Side-chain changes in a nanobody designed against a Vibrionales oxidoreductase

The target is an oxidoreductase molybdopterin-binding domain-containing protein from Vibrionales, or possibly one domain of it. The site consists mostly of loops, with some helix and strand. The binder is a 126-residue nanobody (VHH).

Target sequence: MLMKLRTSVVWLLFCTFANVNSALANRLNLALSCEHSTTISRQELMNQFPVTSFTTHLPWDAEPAKFSGVKVSDLTALFAPQKPKILYFSALNEFRASIEVNDLVEYQPIIAYSINGDAISIRKRGPFMLLYDLDKFPHLNVPEYHNKMIWQINEVSIEECE

Starting nanobody: QVQLQESGGGLVQAGGSLRLSCAASGRTSSINPMGWYRQAPGKEREFVATIYPSGYTYYADSVKGRFTISRDNAKNTVYLQMNSLKPEDTAVYYCAASTIPGPGFQPDDEGMYDYWGQGTQVTVSS

Both chains are numbered sequentially, without an antibody scheme. On the target, the site spans loop residues L58 to A62, N141, V142 and M149 to W151, helical P143, H146 and N147, and strand residue F95. All structures and binding effects are model predictions, and experiments might show otherwise. Each mutant of the nanobody is compared with the reference, the best design up to that point.

N32Q lengthens a CDR1 residue that rests on target W60 and hydrogen-bonds to its backbone. Predicted affinity is far lower, and the mutant has no reliable placement on the target. The amide is retained, so the extra methylene probably pushes it out of bonding position.

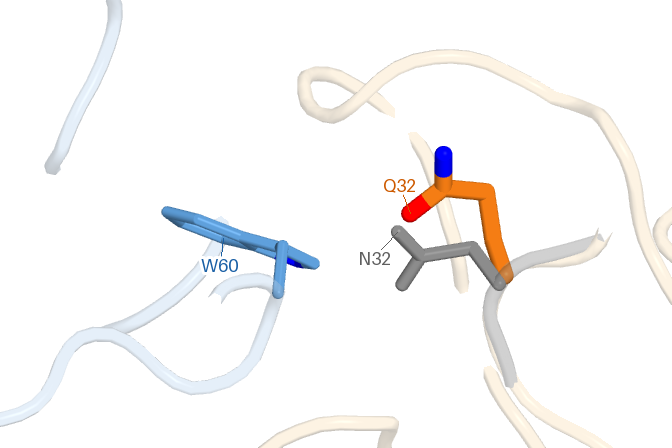
N32Q beside target W60, with the old side chain gray, the new one orange and the target blue. Only one of the repeated predictions is pictured each time, with dashes for its possible hydrogen bonds; the text goes by what most predictions agree on, which may be fewer bonds.

G102D adds an acidic side chain in CDR3, where glycine grazes target W60 and W151. The change is expected to hurt. The aspartate only brushes target N93 and W151, while binder Y52 leaves target H146 and binder G104 loses its backbone hydrogen bond to target N147. The loop may need glycine's flexibility to sit properly.

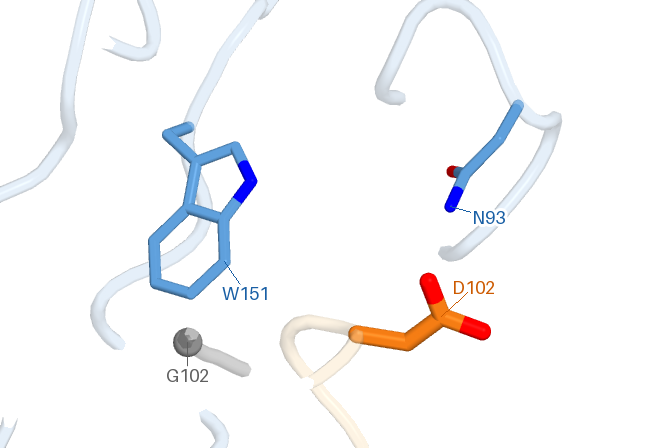
G102D with target N93 and W151.

S54H replaces a CDR2 serine that lies against target P59 and hydrogen-bonds to its backbone through both main chain and side chain. Predicted affinity falls sharply. No dependable complex emerges, plausibly because a ring cannot fit where the small hydroxyl bonds.

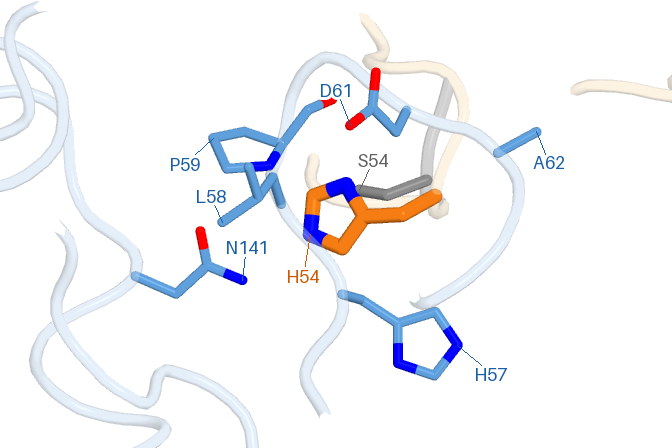
S54H with target P59, D61, A62 and nearby residues.

In CDR2, Y52N removes a ring that contacts target P59, W60 and H146. This is expected to hurt badly, and the binding geometry becomes uncertain. Asparagine likely offers too little surface to bridge those target rings.

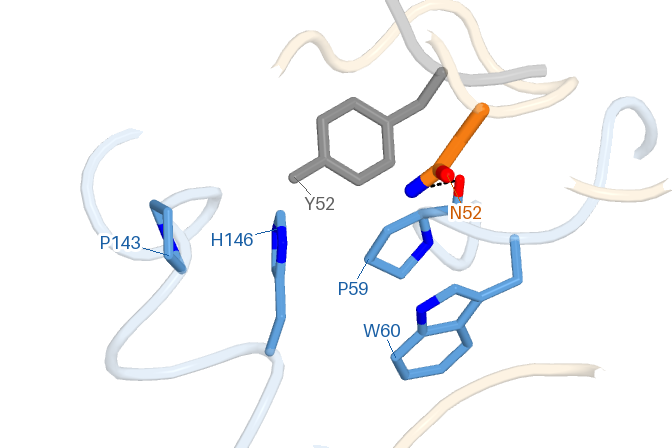
Y52N with target P59, W60, P143 and H146.

Next to it, P53Y exchanges a proline resting on target W60 for tyrosine. The mutant has much lower predicted affinity and no clear docking position. Added bulk, lost loop rigidity or both could be responsible.

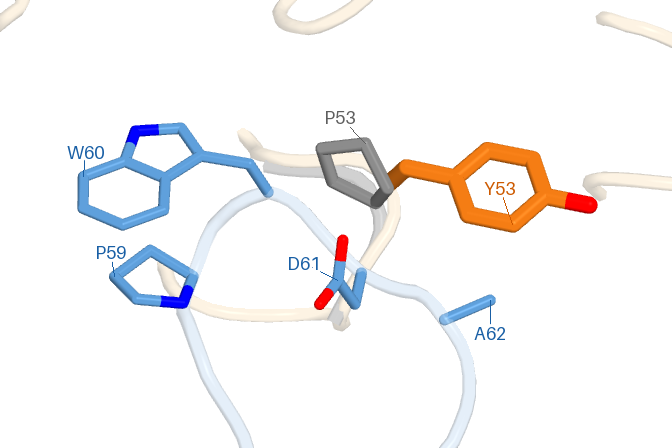
P53Y with target P59 through A62.

I100R places a positive charge at a CDR3 position that has no persistent target contact. Predicted affinity is higher, and this mutant becomes the reference. The arginine makes no lasting contact either, but binder P101 now meets target W60, and binder P103 reaches target M149. Meanwhile, binder N32 and Y52 lose their packing on target W60 and H146, respectively, and binder Y56 loses its hydrogen bond to target N141. These mixed shifts do not clearly explain the gain.

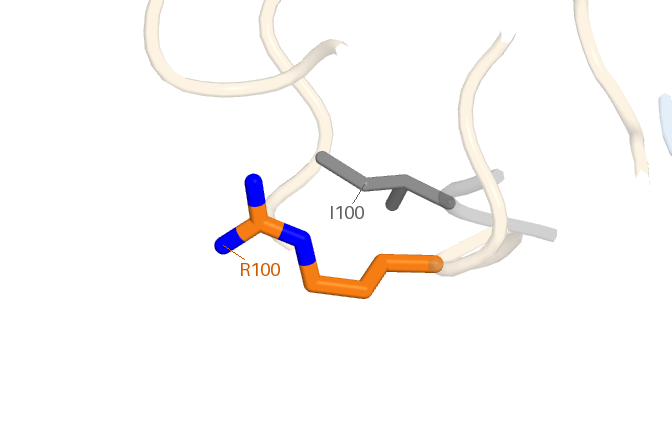
I100R, with no target residue near enough to draw.

Q106Y changes another CDR3 residue lacking a stable contact. It is expected to help and is carried forward with I100R. The tyrosine lies against target N147, the backbone of binder F105 gains a hydrogen bond to that same residue, and binder P107 settles on target P143. The ring probably helps seat this stretch of CDR3 against the helical part of the site.

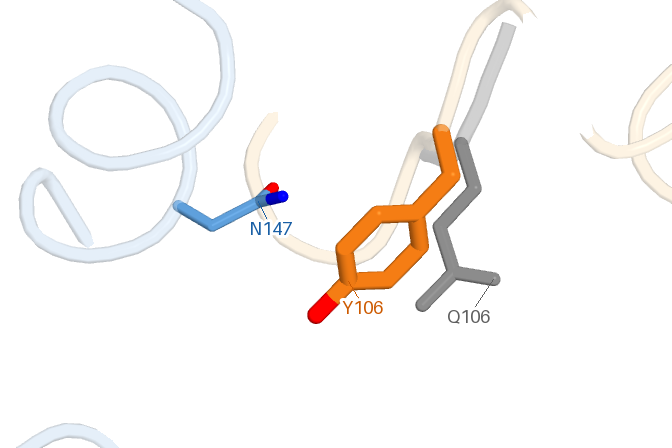
Q106Y with target N147.

G102A/P103S alters adjacent CDR3 residues. The glycine skims target W60, N147 and W151, while the proline nestles among target W60, F95, M149, I150 and W151. Predicted affinity is far lower, with no trustworthy bound arrangement. Polar serine seems a poor match for this hydrophobic patch, although the alanine may also contribute.

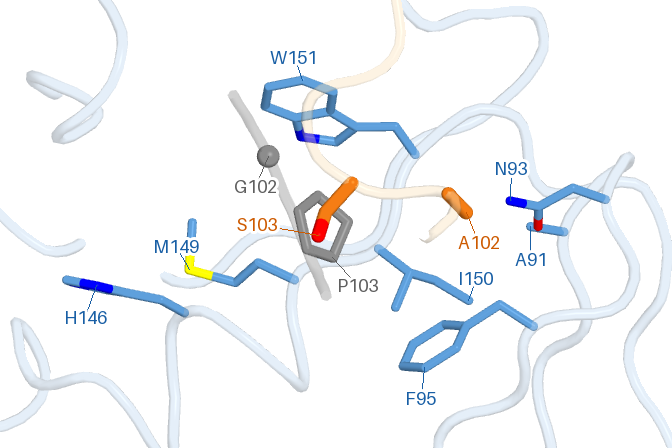
G102A/P103S with target residues including F95, M149, I150 and W151.

P33A/M112K changes a CDR1 residue and a CDR3 residue, neither in regular contact with the target. Together they give higher predicted affinity, and both join the reference. Neither new side chain steadily engages the target, though binder Y56 regains its hydrogen bond to the backbone of target N141. An indirect effect on loop shape or charge is possible, but neither change can be credited alone.

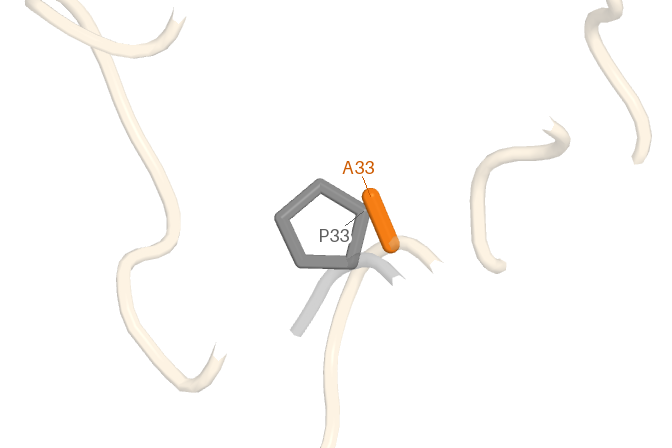
P33A, with no target residue within drawing range.

P53D/P103L replaces the CDR2 proline on target W60 and the CDR3 proline that now contacts target W60, F95, N147, I150 and W151. The pair is expected to hurt severely. The nanobody can no longer be placed with confidence, perhaps because both loops lose a rigid contact with target W60.

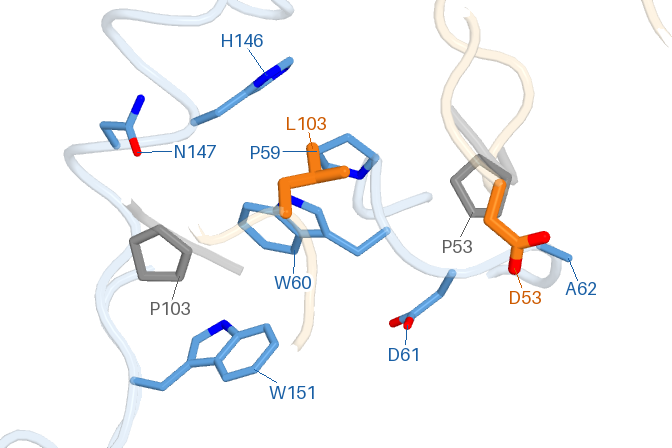
P53D/P103L with target residues including W60, D61, N147 and W151.

S54M returns to the serine bonded to the backbone of target P59. Predicted affinity is much lower, and the complex is poorly defined. Methionine, like histidine, is larger and lacks the hydroxyl, which suggests that this close approach needs a small hydrogen-bonding residue.

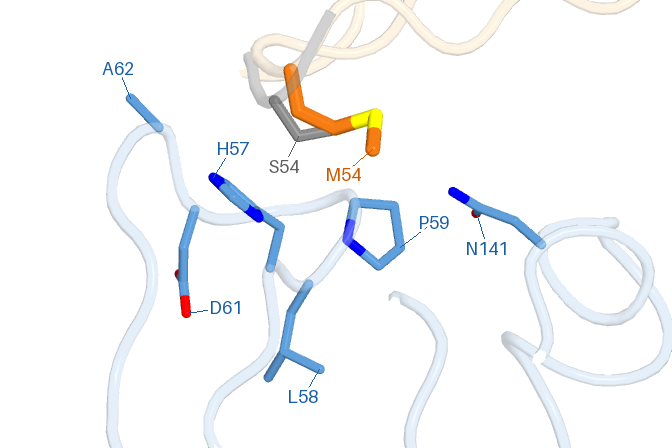
S54M with target P59, D61, A62 and their neighbors.

Y56F removes the hydroxyl from a CDR2 tyrosine that touches target N141 and H146 and bonds to the N141 backbone. Predicted affinity is essentially unchanged, so the reference stands. Phenylalanine keeps only the packing against target N141, implying that the other contacts add little.

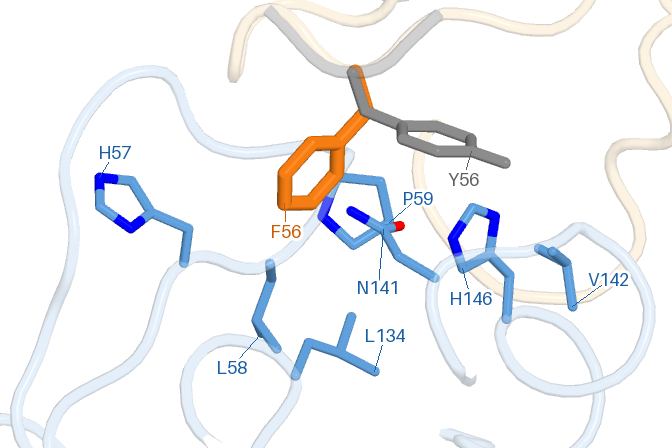
Y56F with target residues including N141, V142 and H146.

P103L, on its own, replaces the CDR3 proline held among target W60, F95, N147, I150 and W151. Predicted affinity is far lower, and no convincing binding mode remains. Leucine is also hydrophobic, so proline's compact shape or its constraint on the backbone probably matters here.

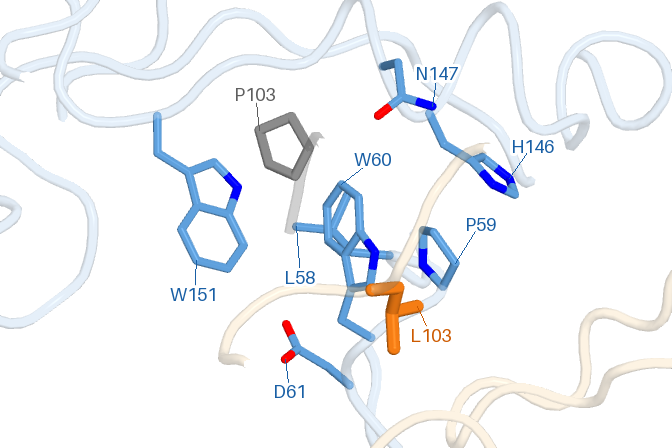
P103L with target residues including W60, H146, N147 and W151.

Y56S/Y58L changes two CDR2 tyrosines, the first contacting target N141 and H146 and the second sitting on target P143. The expected effect is about neutral, and the pair is not kept. The serine hydrogen-bonds to target N141, and the leucine covers target V142 and P143. Binder P53 also reaches target A62, while binder F105 loses its bond to target N147. The gains may offset the losses, and neither ring appears essential.

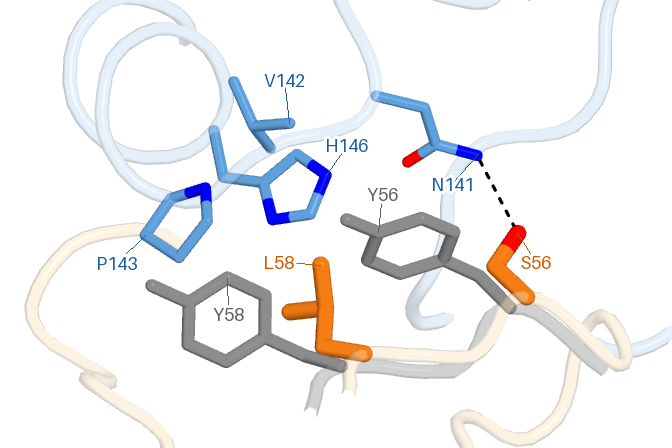
Y56S/Y58L with target N141, V142, P143 and H146.

Y52V/Y58I puts branched aliphatic residues in place of the tyrosine spanning target P59, W60 and H146 and the one on target P143. The pair is expected to hurt greatly, leaving the nanobody without a reliable position. Loss of the ring at 52 is the likelier cause, given Y52N and the tolerance of leucine at 58, but the isoleucine is not tested alone.

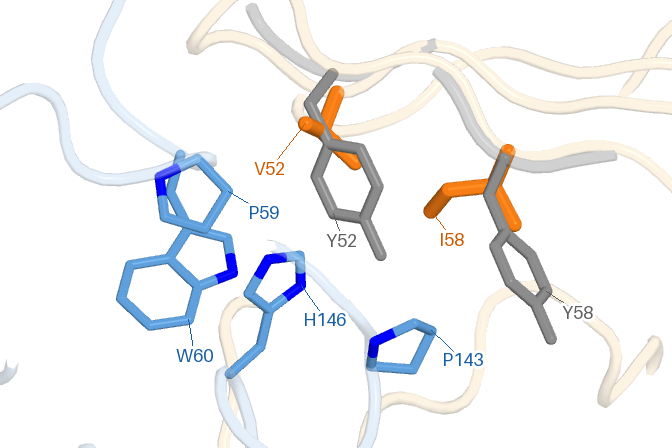
Y52V/Y58I with target P59, W60, P143 and H146.

P101E/P103G removes two CDR3 prolines, the first lying on target W60 and W151 and the second on those residues plus F95, N147 and I150. Predicted affinity is lower. The glutamate keeps both tryptophan contacts and adds a salt bridge with target R125, but the glycine only skims target F95 and N147. The new charge pair apparently cannot make up for lost packing and a looser loop.

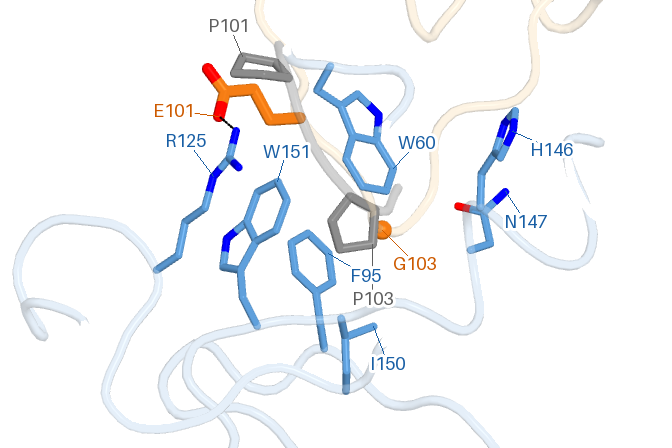
P101E/P103G with target residues including W60, F95, R125, N147 and W151.

P101L exchanges the proline on target W60 and W151 for leucine. The change is expected to hurt. Leucine reaches only W60, and that tryptophan loses its packing with binder N32 and P53 as well as its hydrogen bond from N32. The proline may help keep all three CDRs arranged around it.

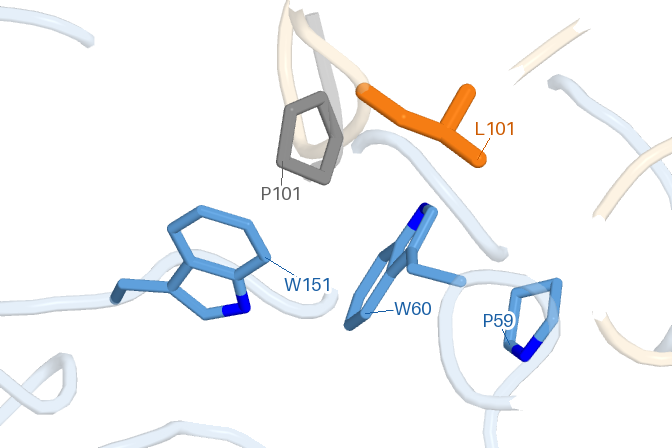
P101L with target P59, W60 and W151.

The best design overall is P33A/I100R/Q106Y/M112K. Its predicted affinity is far higher than that of the starting nanobody, and its interface is modelled with confidence.

Final nanobody: QVQLQESGGGLVQAGGSLRLSCAASGRTSSINAMGWYRQAPGKEREFVATIYPSGYTYYADSVKGRFTISRDNAKNTVYLQMNSLKPEDTAVYYCAASTRPGPGFYPDDEGKYDYWGQGTQVTVSS

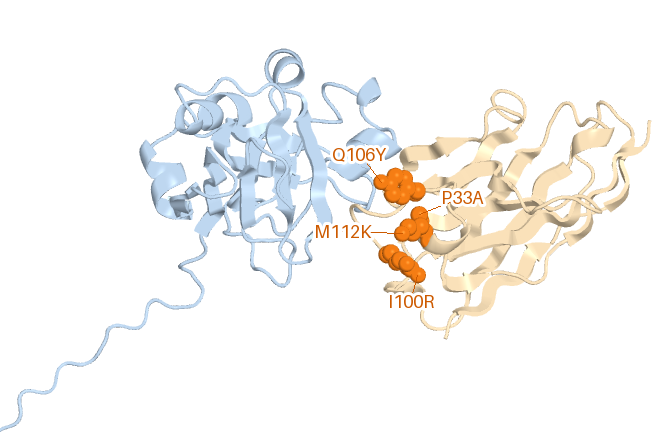
The whole final complex, with the target pale blue, the binder pale orange and the side chains that differ from the start as orange spheres.

The predictions favor a binder that surrounds target W60 and fits the hydrophobic patch at target F95, I150 and W151. On the binder, that means a short amide at 32, an aromatic ring at 52, compact prolines at 53, 101 and 103, glycine at 102, and a small serine at 54 to bond with the backbone of target P59. They also favor tyrosine at 106 against target N147, alongside the backbone hydrogen bonds from binder G104 and F105. Binder R100 and the A33/K112 pair are expected to help without steady contacts of their own, while positions 56 and 58 tolerate some variation. The changes to avoid, by these predictions, are added bulk at 32, 53 or 54, an acid at 102, loss of the ring at 52, and replacement of the prolines around target W60, even with another hydrophobic residue.